# Designing a minibinder against immunity protein Imm1

The target is immunity protein Imm1 from Saccharothrix violaceirubra, and the sequence used may be just one domain of it.

Target sequence: MDVQVEFLEHIAGRYYGLGEWVASTPEEVRTAVEAMFARQGDRVRTKAAIGRVGESTGLGVLVDPATGYVALHWCLEEHSLNPEPFPDAPLIPDDGDDDPLHFWMRDAYVSEVVARRAIGEYLATGGRPTSVGWQPWGWEVHELPEWLDDEEREKSVGRYRIIGS

Starting binder, a helical protein of 82 residues: SRSFVDSFRTFERLFPKLFRYAYRHPGENDDELEAILEEVREALRRNPGGAEILARFIESARKRGPRYRPLADRLEEILREA

The predicted pose of the binder on its target:
Amino acid sequence: MDVQVEFLEHIAGRYYGLGEWVASTPEEVRTAVEAMFARQGDRVRTKAAIGRVGESTGLGVLVDPATGYVALHWCLEEHSLNPEPFPDAPLIPDDGDDDPLHFWMRDAYVSEVVARRAIGEYLATGGRPTSVGWQPWGWEVHELPEWLDDEEREKSVGRYRIIGS
Amino acid sequence: SRSFVDSFRTFERLFPKLFRYAYRHPGENDDELEAILEEVREALRRNPGGAEILARFIESARKRGPRYRPLADRLEEILREA
Repeated sequence: MDVQVEFLEHIAGRYYGLGEWVASTPEEVRTAVEAMFARQGDRVRTKAAIGRVGESTGLGVLVDPATGYVALHWCLEEHSLNPEPFPDAPLIPDDGDDDPLHFWMRDAYVSEVVARRAIGEYLATGGRPTSVGWQPWGWEVHELPEWLDDEEREKSVGRYRIIGS
Repeated sequence: SRSFVDSFRTFERLFPKLFRYAYRHPGENDDELEAILEEVREALRRNPGGAEILARFIESARKRGPRYRPLADRLEEILREA
């Protein structure tokens, strides 16, 4: 089974594609998945997309470099949902647009272990992982929550603005 | 059909812009919207498999309520042209 992966690097408020490649063997697939979580490798990884070749479904994988927590999205329609949110998870990830309305709230982040299980389930079944919860992506929440003060908003946005070059 | 990944970066950027426009400017049609819609057309020309992804976005927009219906109608026209 061929798996396609694209890695993106977040630089100065924008995501740049680092290339696309196809993994054709189980070892190559394993290597591609490990690269998604290689926070201390040759470069920082903050977002990747993974899909089975010839299929219109897939996962986006966003790794917060400070915590290692992972936000997933399914087919650009749904975010992962953690029913017991981590208190130190990002409140608002910077998605690289000038006035982002797409926010991954603190409850979108799961542990790396949970994320790896979900990715493995997707690769094995081709379907939406059942090992994580899901909530509507982005287009139900276009503004920052009214309860989020300006200090917390700036703190959260700042976490994503400076990802290495 | 192409893989999801071929369209991912483009639509991950474009869908929030479309959603933001429709939220802020329901039913309007101006140069900002037309520019985003042209990017959608170009994305479909480059990766025709993106049509399935766009169709899911359109359906989801319609289910969200009347604020998003004009956007969904415009995007459905684009799908028909593709």

The site combines strands and loops. The target's strands present small and nonpolar residues such as L8, A49 and G60, alongside charged E6 and K47. Its loops supply the stretch from E55 to G58, hydrophobic L76 and W139, and acidic D99 and E140. The binder meets this surface mainly with its first helix, supported by its third.

All structures and changes in binding described here come from computation, and none has been measured. Each candidate is compared with the baseline, the best design up to that point.

## V5Q

With V5Q, predicted affinity decreases sharply. The binder's V5, in helix 1, rests against target Q4, E6, A49 and I50, whereas the glutamine variant cannot be placed reliably on the target. A longer, polar side chain probably fits poorly in this close, partly nonpolar space. The mutation is dropped.

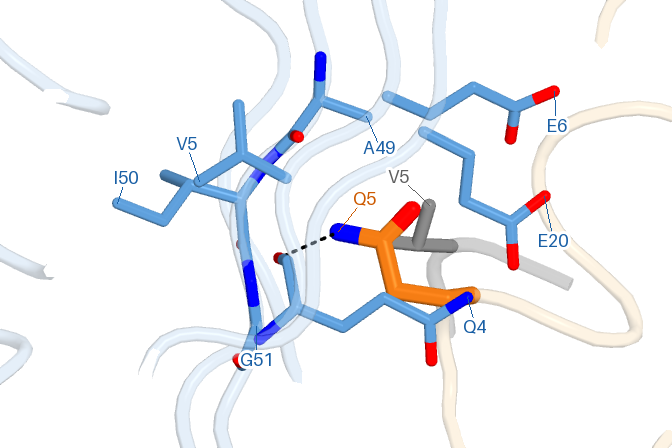
V5Q near target Q4, E6, A49 and I50, with the old side chain in gray, the new one in orange and target residues in blue. These views use one predicted model apiece and draw its polar contacts as dashes; the text goes by what most predictions agree on, which may be fewer bonds.

## E52D

E52D leaves predicted affinity about the same. In helix 3, the binder's glutamate hydrogen-bonds to target S56. Aspartate, one carbon shorter, still touches that serine but loses the bond, which therefore seems to contribute little. The baseline keeps E52.

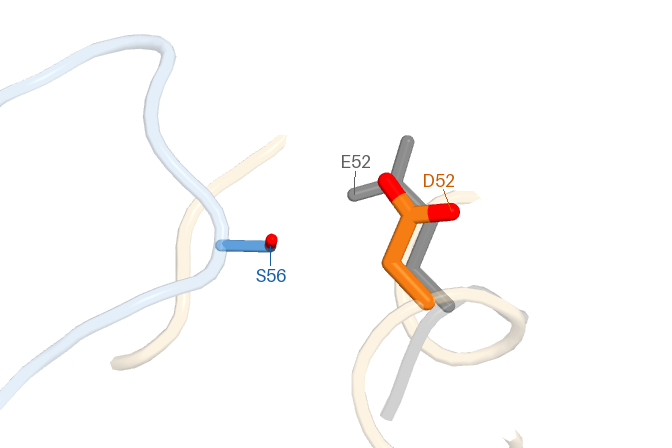
E52D beside target S56.

## P16H and S60R

Together, P16H and S60R make no appreciable difference to predicted affinity. In helix 1, histidine trades the proline's contact with target H102 for F103, W137 and a hydrogen bond to D95. In helix 3, arginine presses against target E77 and W139, which serine only grazed. Binder E12 loses its packing against target K47, perhaps offsetting these gains. Neither mutation is kept.

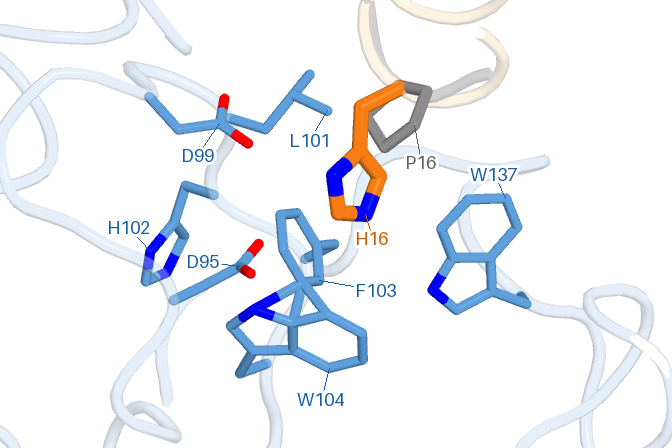
P16H among target D95, H102, F103 and W137.

## R2A

Predicted affinity holds steady with R2A. The arginine, in the binder's opening loop, only brushes target G54 and E55. Alanine makes a backbone-to-backbone hydrogen bond with E55, an interaction that needs no long side chain. The arginine appears dispensable, but removing it brings no benefit, so it stays.

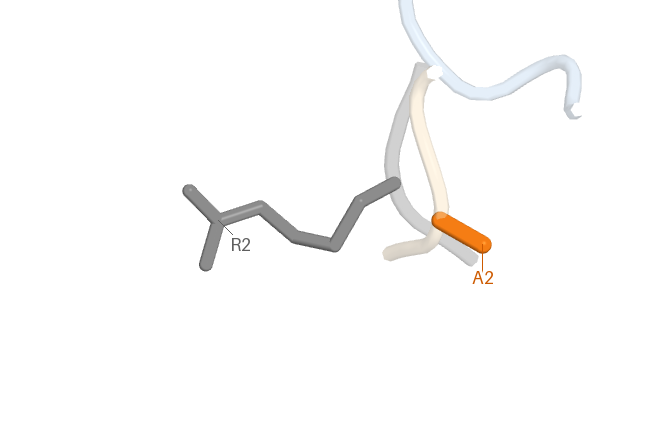
R2A, with no target residue near enough to be drawn.

## R2N, F4N, F15M and P16Y

Combining R2N, F4N, F15M and P16Y produces a large decrease in predicted affinity, and no dependable complex emerges. In the baseline, binder F4 nestles against target S56 through L59, C75 and L76, while F15 also covers L76 and P16 touches H102. Replacing the extensively packed F4 ring with a small polar amide is the likeliest cause, though no mutation is isolated. All are discarded.

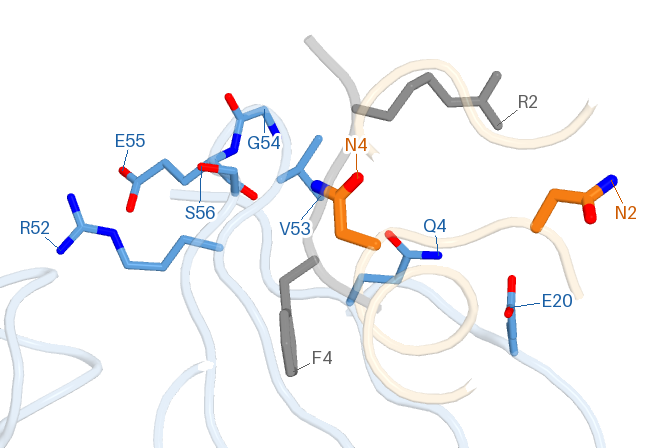
F4N and R2N near target G54, E55 and S56, with the variant laid onto the earlier design's pose.

## S1T

S1T has essentially no effect on predicted affinity. The binder's first residue goes from skimming target G54 to lying against V53. Threonine's extra methyl group suits a valine neighbor, but a contact at a probably mobile chain end may be worth little. The baseline is unchanged.

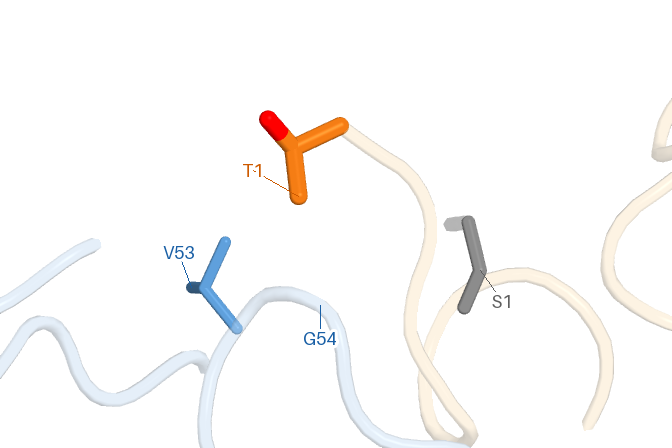
S1T near target V53 and G54, with the old binder laid onto the new pose.

## R24V

Predicted affinity increases with R24V. At the far end of helix 1, arginine forms a salt bridge with target D99; valine gives this up and only lightly meets I163 and G164. Elsewhere, binder Y23 gains contact with target I163, and binder R64 hydrogen-bonds to the backbone of target G138, although binder F19 leaves target W139.

Exposed salt bridges often contribute little because water competes for both charges. The gain may come from letting neighboring residues settle differently. R24V enters the baseline.

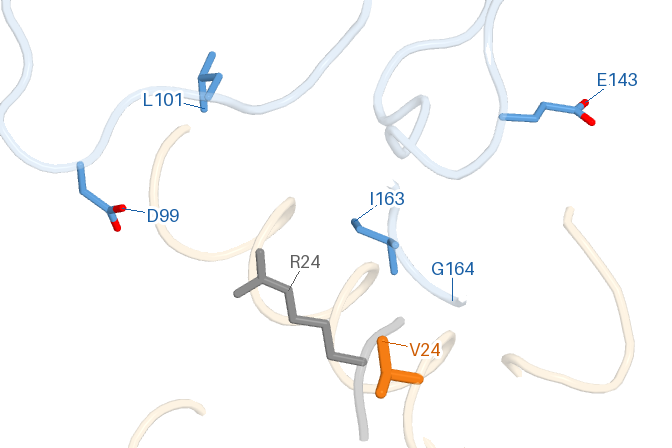
R24V near target D99, I163 and G164.

## F15L and F19L

When F15L and F19L are made together, predicted affinity decreases. Binder F15 spans target L76 and W137, but leucine retains only W137. At position 19, leucine exchanges target W137 and G138 for W139. Binder Y23 also loses target H142 and I163. Leucine is hydrophobic too, but may lack the broad, flat face this tryptophan-rich patch favors. Both phenylalanines stay.

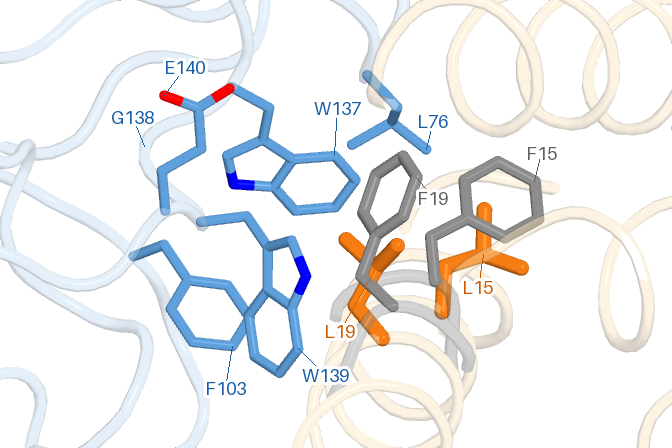
F19L and F15L near target L76, W137, G138 and W139.

## S3M, R9Y, I53S and R56Q

The set S3M, R9Y, I53S and R56Q decreases predicted affinity steeply, leaving the binder's placement uncertain. In the baseline, binder R56 forms a salt bridge with target E77 and hydrogen bonds with S56, and shorter, neutral glutamine cannot supply that charge pairing. Binder R9 touches target L8, while S3 and I53 make only glancing contacts, though losing isoleucine could weaken the binder's own core. The causes cannot be separated, and the set is rejected.

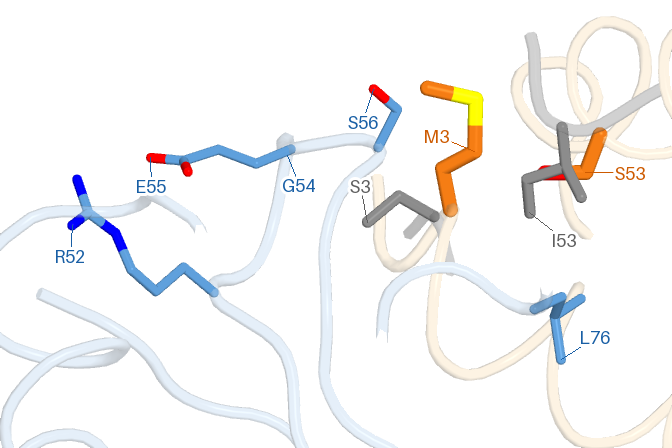
S3M and I53S near target R52, G54, E55, S56 and L76.

## V5H and F11W

A large decrease in predicted affinity follows V5H with F11W, and the model finds no convincing binding arrangement. Binder F11 lies at the fringe of target L76 and W137, while V5 sits close against A49 and I50. Histidine may be too bulky or polar there, as glutamine seemed to be, although the tryptophan could share responsibility. Neither is retained.

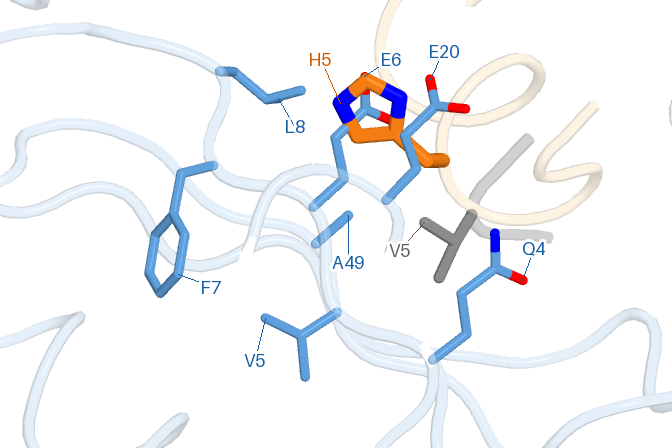
V5H near target Q4, E6 and A49, with the variant laid onto the earlier design's pose.

## S3N, E12Q, V24I and R56Y

With S3N, E12Q, V24I and R56Y, predicted affinity decreases greatly and no trustworthy complex is obtained. Binder S3 and V24 are peripheral, but E12 pairs with target K47, and R56 with target E77. Removing both charges plausibly costs the binder anchors on helices 1 and 3, though this candidate tests neither alone. The baseline stands.

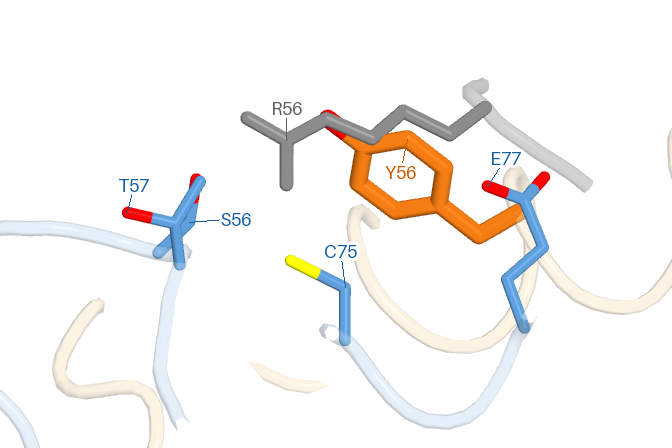
R56Y near target S56, T57, C75 and E77.

## F15Y

F15Y decreases predicted affinity. The tyrosine keeps the phenylalanine's contact with target L76 but loses W137. Binder R56 and R64 also lose their hydrogen bonds to the target backbone at S56 and G138, respectively. The added hydroxyl may be awkward between nonpolar side chains and nudge the binder out of place, so F15 remains.

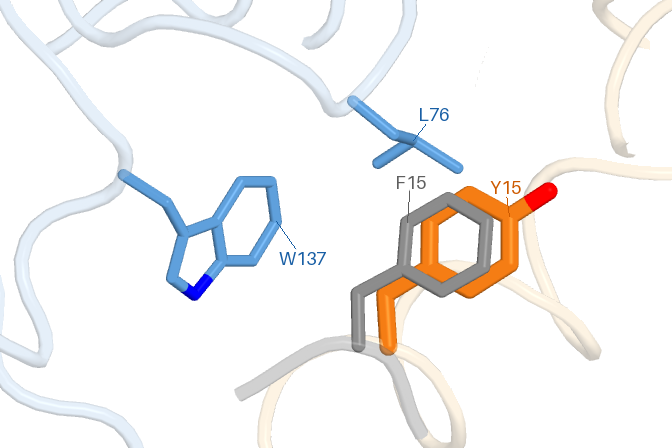
F15Y beside target L76 and W137.

## R2D

Predicted affinity decreases with R2D. In this baseline, the arginine loosely approaches target Q4, E20 and V22, while aspartate hovers by G54, E55 and S56. Farther away, binder P16 loses target F103 and binder Y23 loses target H142. Since alanine was tolerated earlier, adding negative charge near target glutamates is a likelier problem than losing arginine, but such faint contacts do not settle it. R2 is kept.

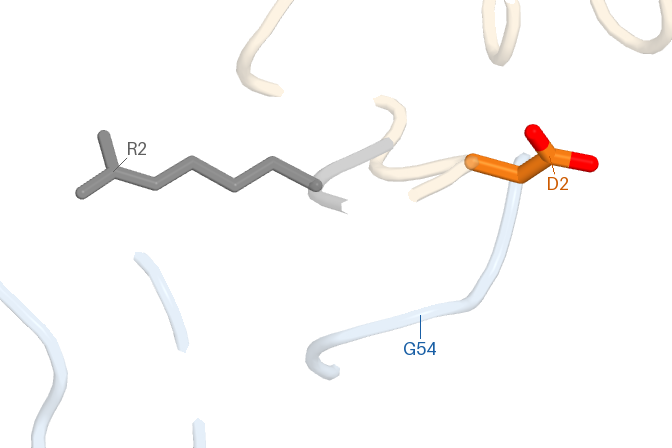
R2D near target G54, with the old binder laid onto the new pose.

## F8L, F11M, F19L and E52S

Making F8L, F11M, F19L and E52S brings a severe decrease in predicted affinity, with no reliable docking. Binder F8 normally covers target L8, A49, G60 and L76, and F19 lies against W137 and G138. Shrinking these rings, along with F11, probably leaves gaps along helix 1. E52S also changes a hydrogen-bond partner of target S56, though that bond seemed expendable earlier. Nothing is carried forward.

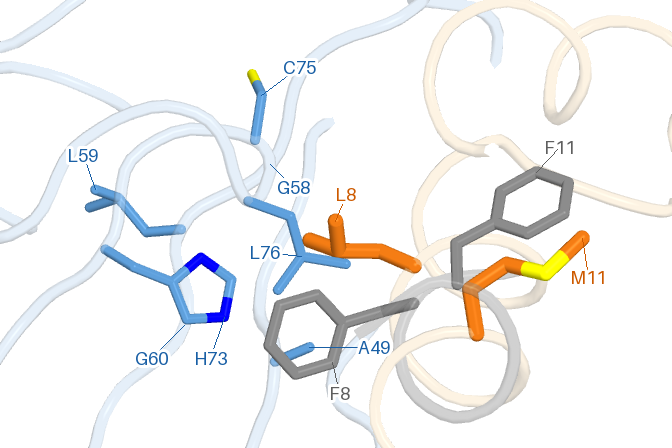
F8L and F11M near target A49, G60, H73 and L76.

## R9F and P16K

R9F with P16K increases predicted affinity. Binder R9 touches only target L8, whereas phenylalanine spreads across E6, L8, K47, A48 and A49. Lysine at position 16 keeps the proline's contact with target W137, gives up L101 and F103, and forms a salt bridge with D95, despite nearing positively charged K47. The binder also repositions, bringing its F19 against target W139.

Better coverage of the strands and the new charge pair could both help, and removing proline may steady helix 1. Their shares are unknown, and both mutations join the baseline.

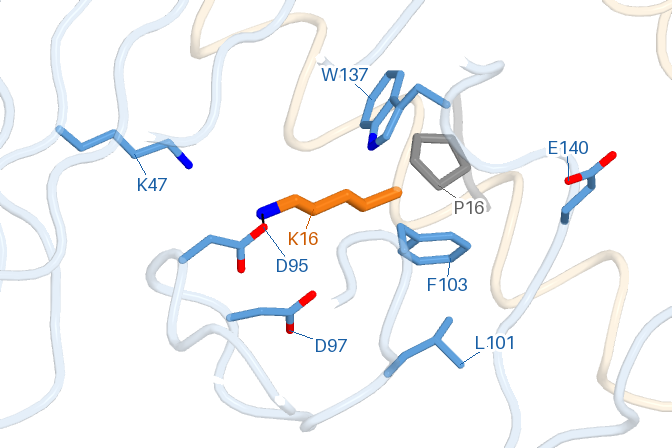
P16K among target K47, D95, D97 and W137.

## F9L, F11W, E12D and K16Y

Predicted affinity decreases substantially with F9L, F11W, E12D and K16Y, and the binder sits differently. Leucine at position 9 retains only target L8. Tyrosine at 16 touches target D95, H102 and W139 but cannot form a salt bridge. Binder D12 still pairs with target K47, yet loses W137 and approaches acidic D94, while binder W11 remains marginal. Reduced packing and poorer charge matching probably combine. The baseline is retained.

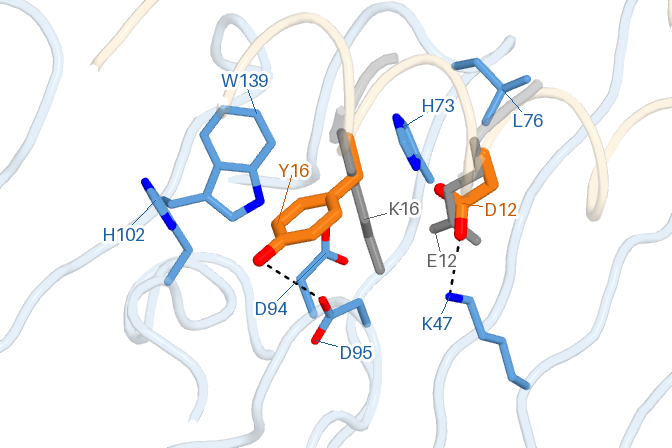
K16Y and E12D near target K47, D94, D95, H102 and W139.

## V5A, F8Y, P26G and G65D

With V5A, F8Y, P26G and G65D, predicted affinity increases. Binder A5 keeps target Q4, A49 and I50 while releasing E6. Binder Y8 preserves most of the phenylalanine's packing and adds a hydrogen bond to target H73, so this hydroxyl, unlike that of F15Y, finds a partner. Target L59 passes from binder residue 8 to F4.

Binder positions 26 and 65 lie in loops without consistent target contact before or after. A closer fit around positions 5 and 8 is plausible but not isolated, and all four mutations are adopted.

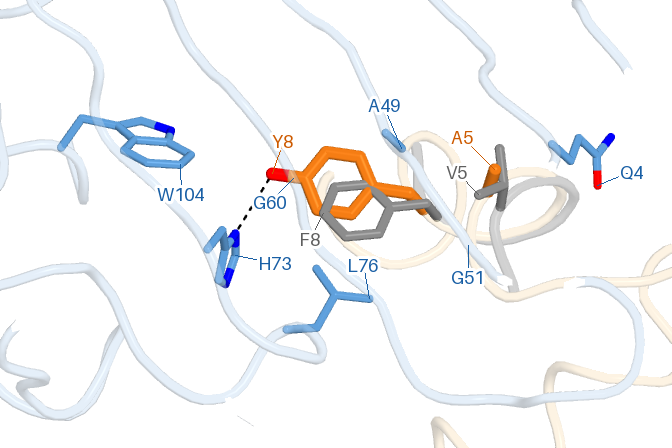
F8Y and V5A near target Q4, A49, G60, H73 and L76.

## I36L and R64N

The pair I36L and R64N decreases predicted affinity. Binder position 36, in helix 2, has no lasting target contact with either side chain. In helix 3, R64 lies against target W139 and forms a salt bridge with E140; asparagine replaces both with a hydrogen bond to the backbone of I162. That looks like a poor exchange, although I36L could affect the fold. Neither mutation is kept.

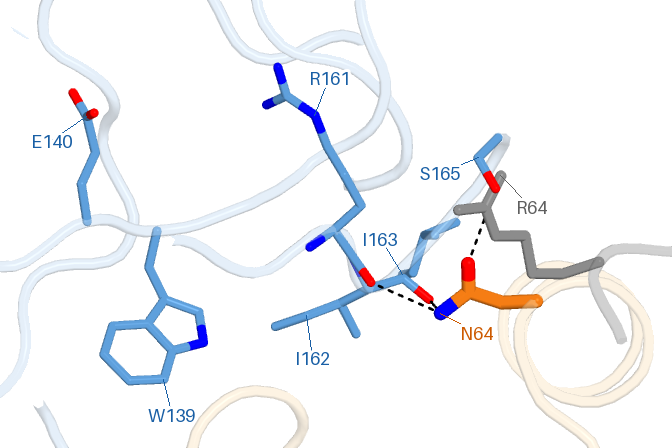
R64N near target W139, E140 and I162.

## The final design

The best design carries V5A, F8Y, R9F, P16K, R24V, P26G and G65D. Its predicted affinity is far higher than that of the starting binder, and its interface is modelled with confidence.

Final sequence: SRSFADSYFTFERLFKKLFRYAYVHGGENDDELEAILEEVREALRRNPGGAEILARFIESARKRDPRYRPLADRLEEILREA

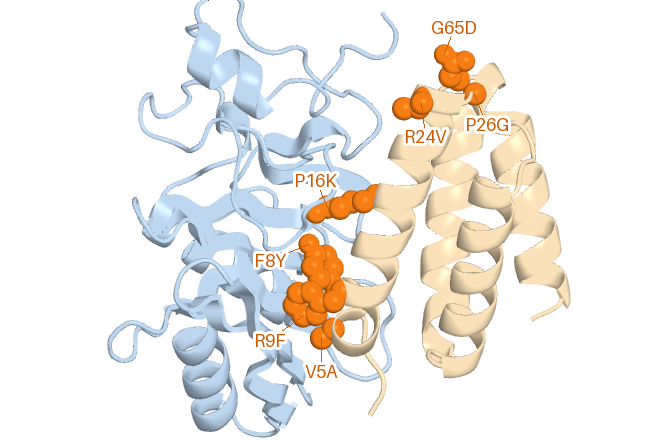
The final complex, with the target in pale blue, the binder in pale orange and side chains that differ from the start as orange spheres.

## What this target wants from a binder

The predictions favor an aromatic face along helix 1. Binder F4 sits against target S56 through L59 and L76, Y8 reaches target H73, and F9 covers the strands around target L8 and K47. Further along, binder F15 bridges target L76 and W137, while F19 and Y23 engage the target loop around G138. Position 5 appears to need a small nonpolar side chain, and valine is favored over arginine at 24.

Around this face, the predictions favor complementary charges: binder E12 with target K47, K16 with D95 and D97, R56 with E77, and R64 with E140. Helix 3 also surrounds target W139 with binder F57, S60, A61 and R64. Most of these preferences come from combined mutations or modelled contacts, so individual contributions remain uncertain.

The clearest things to avoid are glutamine at binder position 5, tyrosine at 15 and aspartate at 2, each of which lowers predicted affinity on its own. Combinations that shrink the aromatic residues or remove those charge pairs also fare poorly, while an extra contact at the binder's N-terminal tip offers little predicted benefit.